Designing an antibody Fv against sporulation initiation phosphotransferase F

An arginine projected from a loop at one edge of the chosen site on sporulation initiation phosphotransferase F. Beside it lay a helical surface of leucines, glutamines and acidic residues. The structures and binding outcomes described here were all computer predictions, and none was measured.

Target sequence: MCEIRPVPGDHPFSILITDDDSETRESLREIFEPAGYRTLLAETGEEALDIAQAEDVHLALMDMHLPRISGLETMQLIRQIKGVLPMILISADQDDNLLRKALSAHAFCVLAKPVSRHVVIYVVSRAMEKFYRADPPGAVG

Starting Fv: VH: QVQLVQSGAEVKKPGASVKVSCKASGYTSNIYEINWVRQAPGQGLEWIGWIIAIVDKTKYNEKFKGRVTMTRDTSISTAYMELSRLRSDDTAVYYCATGYIGRFKSLAYWGQGTLVTVSS VL: DIQMTQSPSSLSASVGDRVTITCKASQNITLSLAWFQQKPGKAPKALIYSASKLQSGVPSRFSGSGSGTDFTLTISSLQPEDFATYYCQQRYRETDTFGQGTKLEIK

This is the structural model for those sequences.
Amino acid sequence: MCEIRPVPGDHPFSILITDDDSETRESLREIFEPAGYRTLLAETGEEALDIAQAEDVHLALMDMHLPRISGLETMQLIRQIKGVLPMILISADQDDNLLRKALSAHAFCVLAKPVSRHVVIYVVSRAMEKFYRADPPGAVG
Amino acid sequence: QVQLVQSGAEVKKPGASVKVSCKASGYTSNIYEINWVRQAPGQGLEWIGWIIAIVDKTKYNEKFKGRVTMTRDTSISTAYMELSRLRSDDTAVYYCATGYIGRFKSLAYWGQGTLVTVSS
Amino acid sequence: DIQMTQSPSSLSASVGDRVTITCKASQNITLSLAWFQQKPGKAPKALIYSASKLQSGVPSRFSGSGSGTDFTLTISSLQPEDFATYYCQQRYRETDTFGQGTKLEIK
């Protein structure tokens, strides 16, 4: 009775993938497009912000190290225009200071590089379930 | 409509510092950057740096390394550019300009300019 | 650093003429180019962003084209108020660079 199947508008759920490394972007696209997601690719934080403004984005995968503005800074800017958007940060460095900053900025989680296929699929699935299945049909609200 | 109003003209001696203000109004969101650009008499436009205040990030033209500081007071929507150790070739009109942070957007809004004259 | 080179540095033209101004980047900047107009004693005015997109309130006689390294501003039928200095600007990476300017004078 409590299971929900959110119905996207005219297209599948969209994942914004931001990384300045083309091999990483393509690897993530090859994981999620066959799983039925639409992927939106960005090389920079500025491009990610443009996409988030122009497109219906449901989750963002964000590399911490980008050319002009960092992944964390990009997440903070996107939050100004998308109030409820799960964002997953990906970093080669996971010291305690970075983790505190990311979580205080409301990242869903921080993943270590290199990104395991099974881990990223699991985390994205959990984020999608949490954010888009929180209000079952016919329930309160 | 976004409007940028700058502080008034300044006359300084070599070796002094100047702090120019740029008050912004009419923003519908906080995802703008403030750029500082100067123009010496009879010369072209020269970029000094930018600040993205909401994430407290700056970038300066290397030409001004160690002499420029950009700050913001969010409580009064005002950005500042401070240039130290002034010399005569720093005489210029200093502009602030703003635009959306996105990859392709231009500097759509400009302040009126602040003349800084450095003379002995 | 990305250098922006404008051509010509100055030109003379008559009202009604078609005018083109070029801007060349020292490296690929994709579409990250803007055009500005400046009249003496005034702040620059934005004309074109993203190489070809017209800024709000700018007359349709202004157009921009190009991508990568080679860009052009065109004024299709020059008006008396168009005599000014024109600048291109790149915003591709962390820094901004202006071209040296093109002064457009009445013939």
């Amino acid at each position: 009775m409590c299971e929900i199947r959110p119905v996207p508008g005219d297209h599948p759920f969209s994942i914004l993938i931001t990384d300045d490394d083309s091999e990483t972007r393509e690897s993530l696209r090859e994981i999620f497009e066959p799983a039925g997601y639409r992927t939106l690719l960005a090389e920079t934080g500025e491009e990610a912000l443009d996409i988030a403004q122009a497109e219906d984005v449901h989750l963002a995968l964000m590399d911490m190290h980008l050319p002009r503005i960092s992944g964390l800074e990009t997440m903070q800017l996107i939050r100004q225009i998308k109030g409820v958007l799960p964002m997953i940060l990906i970093s080669a460095d996971q010291d305690d200071n970075l983790l505190r900053k990311a979580l205080s900025a409301h990242a869903f989680c921080v993943l270590a590089k290199p990104v395991s296929r099974h881990v990223v699929i699991y985390v994205v699935s959990r984020a999608m379930e949490k954010f888009y299945r929180a209000d079952p049909p016919g329930a309160v609200g | 409509q976004v409007q940028l109003v700058q502080s008034g003209a300044e006359v300084k001696k070599p070796g002094a510092s100047v702090k120019v203000s740029c008050k912004a109004s009419g923003y519908t969101s906080n995802i703008y950057e403030i750029n500082w650009v100067r123009q010496a008499p009879g010369q072209g436009l020269e970029w000094i740096g930018w600040i993205i205040a909401i994430v407290d990030k700056t970038k300066y033209n290397e030409k001004f390394k160690g002499r420029v500081t950009m700050t913001r007071d969010t409580s009064i929507s005002t950005a500042y550019m401070e240039l130290s150790r002034l010399r005569s070739d720093d005489t210029a009109v200093y502009y602030c300009a703003t635009g959306y942070i996105g990859r392709f957007k231009s500097l759509a809004y400009w302040g009126q300019g602040t003349l800084v004259t450095v003379s002995s | 650093d990305i250098q922006m080179t404008q051509s010509p540095s100055s030109l003379s033209a008559s009202v009604g003429d078609r005018v083109t101004i070029t801007c060349k980047a020292s490296q690929n900047i994709t579409l990250s180019l803007a055009w500005f107009q400046q009249k003496p004693g005034k702040a620059p005015k934005a004309l074109i962003y993203s190489a070809s997109k017209l800024q709000s309130g700018v007359p349709s006689r202004f157009s921009g084209s190009g991508s990568g390294t080679d860009f052009t501003l065109t004024i299709s039928s020059l008006q008396p108020e168009d005599f000014a200095t024109y600048y291109c600007q790149q915003r591709y990476r962390e820094t901004d660079t202006f071209g040296q300017g093109t002064k457009l004078e009445i013939k």

Each chain is numbered sequentially, without an antibody numbering scheme. Binder residues carry the prefix VH or VL, and residues without a prefix belong to the target. Each design was compared with the best design so far, initially the starting Fv.

Design 1. VH Y100H and VH R103Y altered CDR-H3. VH Y100 had hydrogen-bonded to Q53, while VH R103 had lain against E46, formed a salt bridge with E47 and made a backbone hydrogen bond to D50. The pair was expected to reduce affinity greatly. No reliable pose emerged. Removing a positive charge from this acidic patch was a plausible cause, although the histidine may have contributed.

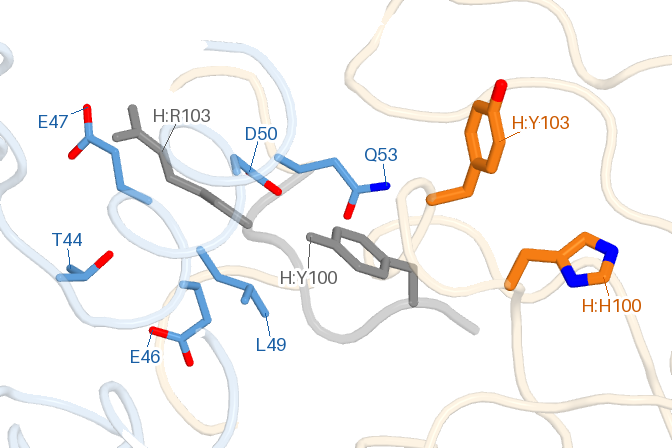
VH Y100H and VH R103Y placed on the earlier pose near E46, E47, D50 and Q53, with old side chains gray, new ones orange and target residues blue. Here and below, any dashes link polar atoms that lie close in one sampled model; the discussion ignores those that don't recur across predictions.

Design 2. VH V55L lengthened a CDR-H2 side chain that rested on E73, Q76 and L77, and VH F104W enlarged one with no steady contact. Predicted affinity was essentially unchanged, so neither change was kept. The leucine reached E73 and L77 but not Q76, and the tryptophan found no lasting partner.

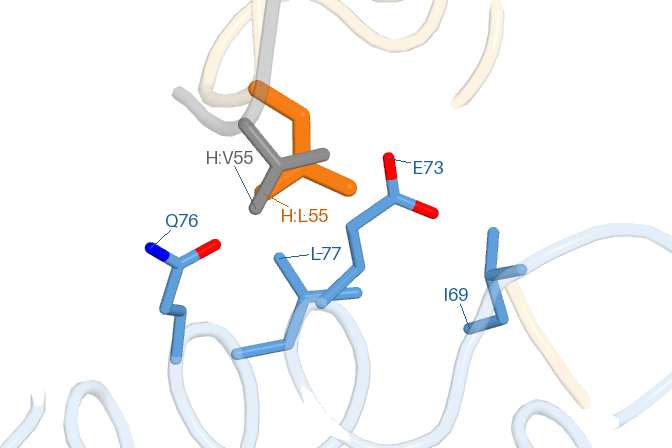
VH V55L beside E73, Q76 and L77.

Design 3. VH I31E and VH I54R put charges in place of two isoleucines. Both had touched Q80, and VH I54 had also met L77. A large loss of affinity was predicted. The complex could not be modelled with confidence, perhaps because charged groups are costly to bury where hydrocarbon had covered the helix.

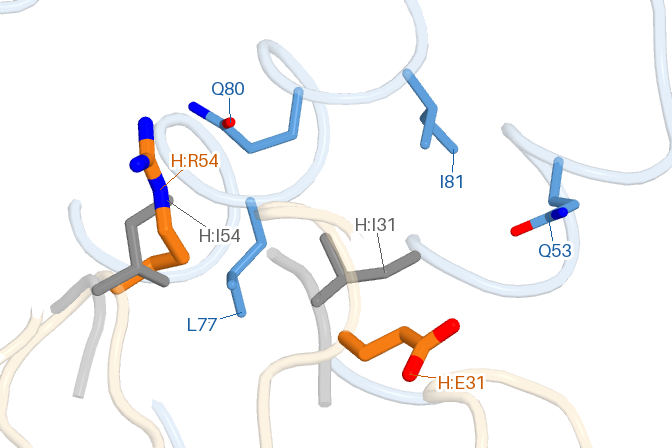
VH I31E and VH I54R placed on the earlier pose near L77 and Q80.

Design 4. VH I31F and VH E33P replaced the CDR-H1 residues that leaned on Q80 and formed a salt bridge with R68, respectively. These changes were expected to reduce affinity sharply. The pose was uncertain. Proline could not supply the charge pair and might have distorted the backbone, while the phenyl ring might have been too bulky.

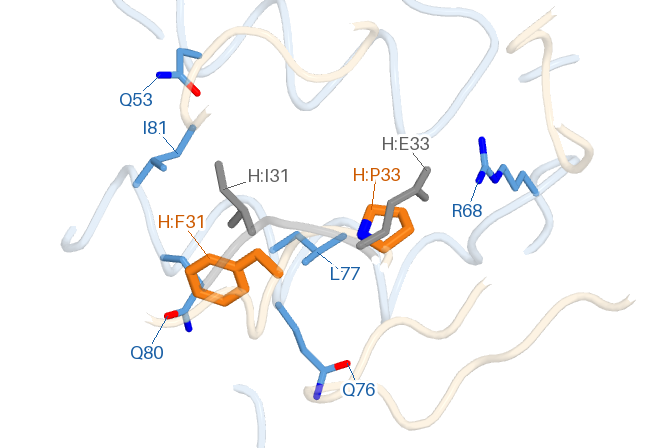
VH I31F and VH E33P placed on the earlier pose near R68, L77 and Q80.

Design 5. VH E33N made the partner of R68 neutral, and VH V55T introduced a hydroxyl where valine had met E73, Q76 and L77. The calculation pointed to much weaker binding. It gave no dependable pose, but either the missing charge or the added polarity beside L77 could have been responsible.

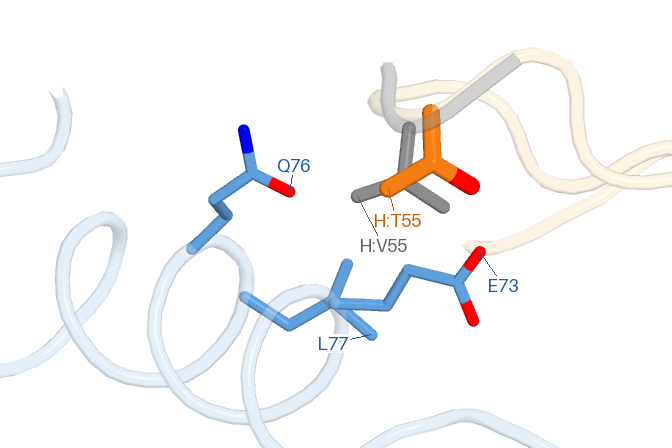
VH V55T placed on the earlier pose near E73, Q76 and L77.

Design 6. VH N30S shortened a residue that only grazed Q80, and VH E33Y exchanged the carboxylate facing R68 for an aromatic ring. Together they were expected to reduce affinity. Again the pose was unresolved. Every replacement of VH E33 had accompanied a predicted loss, suggesting that its salt bridge mattered, although it was never changed alone.

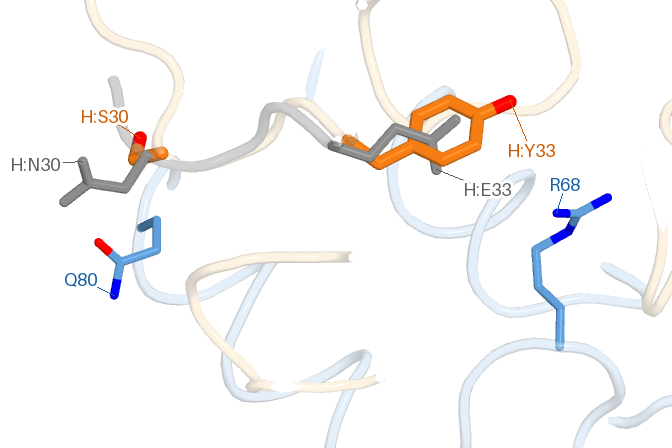
VH N30S and VH E33Y with Q80 and R68.

Design 7. VH I54L moved the branch point of the side chain on L77 and Q80. VH G102R added a long, charged group where glycine had brushed E46 and D50. Modelled affinity fell steeply. Without a credible pose the cause remained unclear. Despite the nearby acids, CDR-H3 may have lacked room for arginine or needed the flexibility of glycine.

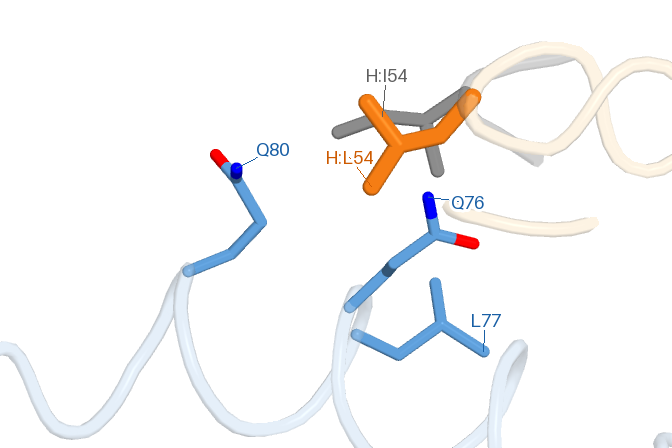
VH I54L near Q76, L77 and Q80.

Design 8. VH G102P and VH R103Y replaced the same glycine and the adjacent arginine, which engaged E46, E47 and D50. The combination was expected to reduce affinity severely. No convincing pose was found. As in design 1, the partner of E47 was gone, and proline may also have forced an unsuitable loop shape.

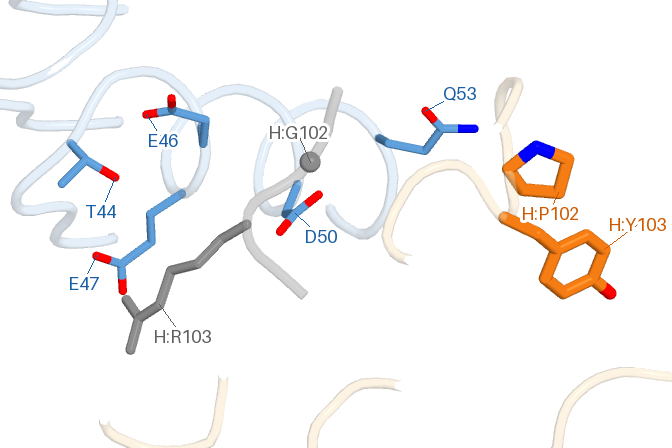
VH G102P and VH R103Y placed on the earlier pose near E46, E47 and D50.

Design 9. VH I31L reshaped the side chain on Q80, and VH V55I added a carbon to the one on E73, Q76 and L77. This pair was expected to enhance affinity, and both changes were carried forward. The new residues kept the same partners, so the contacts alone did not explain the gain. A snugger nonpolar fit was one possibility.

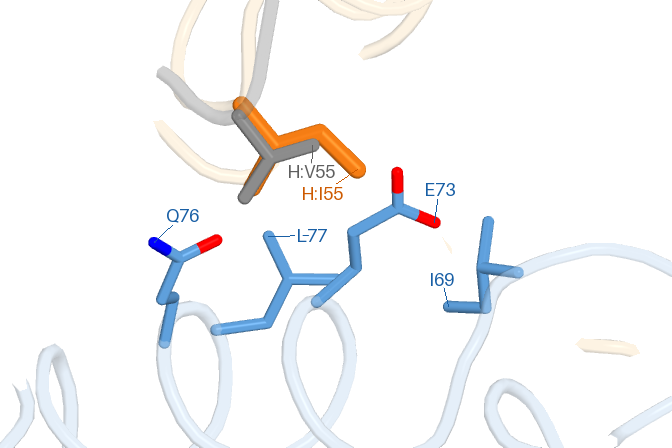
VH V55I beside E73, Q76 and L77.

Design 10. VL S32Y enlarged a CDR-L1 residue that had no steady contact, and VL E94P replaced a CDR-L3 glutamate lying against R68. Predicted affinity rose greatly, making this the best design so far. The tyrosine packed against T44 and hydrogen-bonded to it, the proline stayed against R68, and VL Y92 gained contact with P67. VH W50 shifted from R68 to I69, and VH K57 lost its hydrogen bond to the R68 backbone. The broader VL contact apparently outweighed that loss.

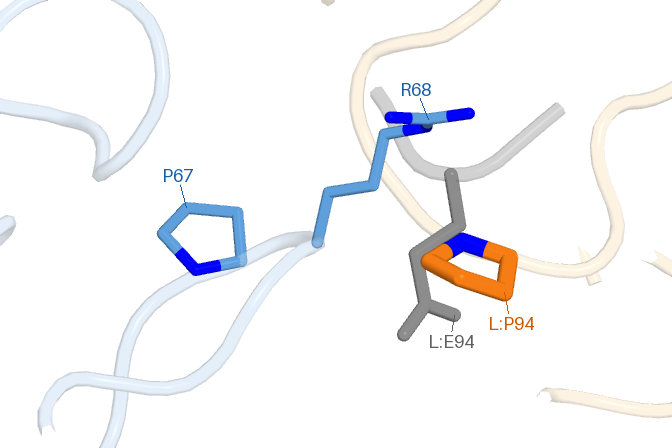
VL E94P beside P67 and R68.

Design 11. VH L31I restored isoleucine where leucine now touched both L49 and Q80, and VL Y32L replaced the tyrosine bonded to T44. A marked drop in affinity was predicted. The pose became unreliable. Leucine lacked the reach and hydroxyl of tyrosine, a likely cost, though the VH change may have added to it.

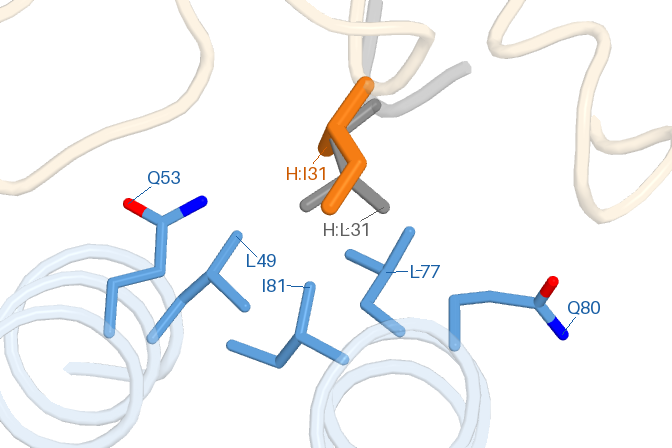
VH L31I near L49, L77 and Q80.

Design 12. VH F104Y added a hydroxyl to a ring that skimmed D50, and VL P94E restored glutamate against R68. The changes were expected to reduce affinity. VH Y104 still made only slight contact. VH W50 and VH K57 regained their earlier contacts with R68, but VH K105 came near its like charge, and VL Y32 lost T44. Proline had perhaps favored a seating that let the tyrosine reach its partner.

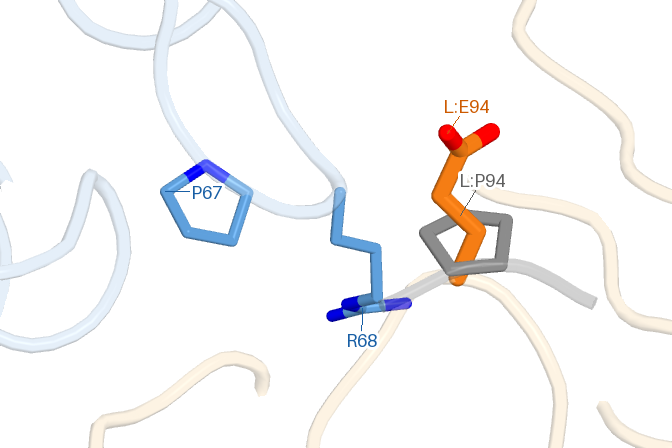
VL P94E beside P67 and R68.

Design 13. VH I54N made the residue on Q80 polar, and VL Y32S removed the ring that lay on T44. Binding was predicted to be far weaker. The asparagine touched L77 and hydrogen-bonded to Q80, but the serine held no steady contact. VH R103 also lost E47, and VH W50 lost I69, suggesting that the interface had loosened well beyond the changed positions.

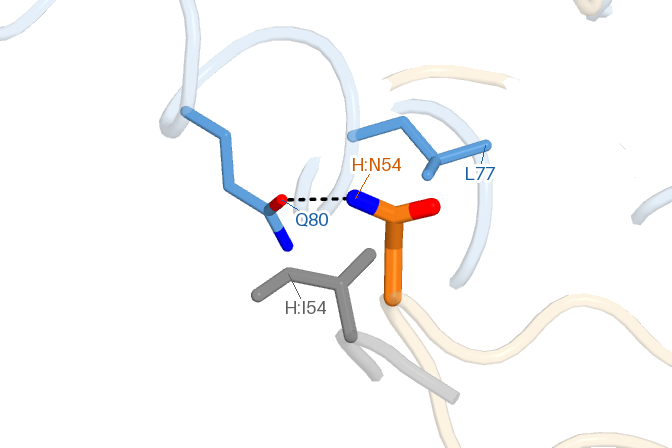
VH I54N beside L77 and Q80.

Design 14. VH I54N again replaced the isoleucine on Q80, now with VH G102S at the glycine bordering E46 and D50. This design was expected to reduce affinity. The asparagine hydrogen-bonded to Q80, the serine did so to D50, and VH W50 regained R68, but VH L31 lost Q80. The new bonds probably did not repay the loss of nonpolar packing and the cost of displacing water.

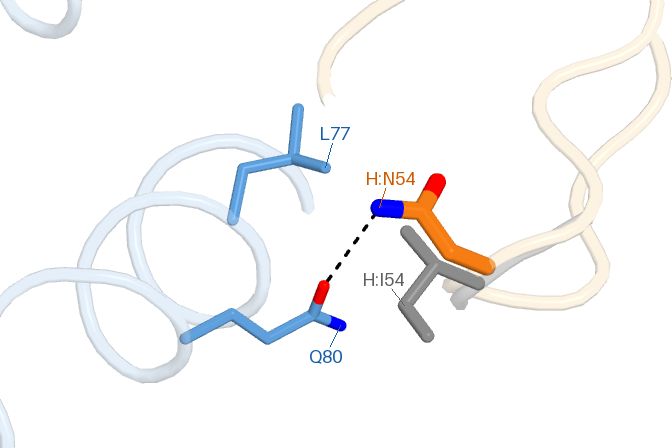
VH I54N with target residues L77 and Q80.

Design 10 was the best overall. It carried VH I31L, VH V55I, VL S32Y and VL E94P, had a confidently modelled interface, and was expected to bind far more strongly than the starting Fv.

Final Fv: VH: QVQLVQSGAEVKKPGASVKVSCKASGYTSNLYEINWVRQAPGQGLEWIGWIIAIIDKTKYNEKFKGRVTMTRDTSISTAYMELSRLRSDDTAVYYCATGYIGRFKSLAYWGQGTLVTVSS VL: DIQMTQSPSSLSASVGDRVTITCKASQNITLYLAWFQQKPGKAPKALIYSASKLQSGVPSRFSGSGSGTDFTLTISSLQPEDFATYYCQQRYRPTDTFGQGTKLEIK

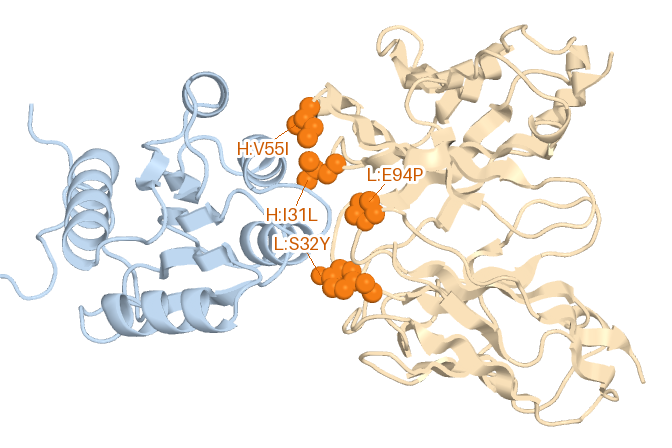
The final complex, with the target pale blue, the binder pale orange and side chains that differ from the start as orange spheres.

The predictions favored a binder that met this target's charges with opposite ones: VH E33 and VL D96 at R68, and VH R103 at E47. Across L49, L77 and Q80 they favored aliphatic side chains, supplied by VH L31, I54, I55 and I101. They also favored tyrosine at VL 32 to reach T44, together with proline at VL 94 against R68. Changes to avoid included removing the charge at VH 33 or 103, placing polar or charged groups at VH 31, 54 or 55, and replacing VH G102. Because every change was made as part of a pair, the preference at any single position remained an inference.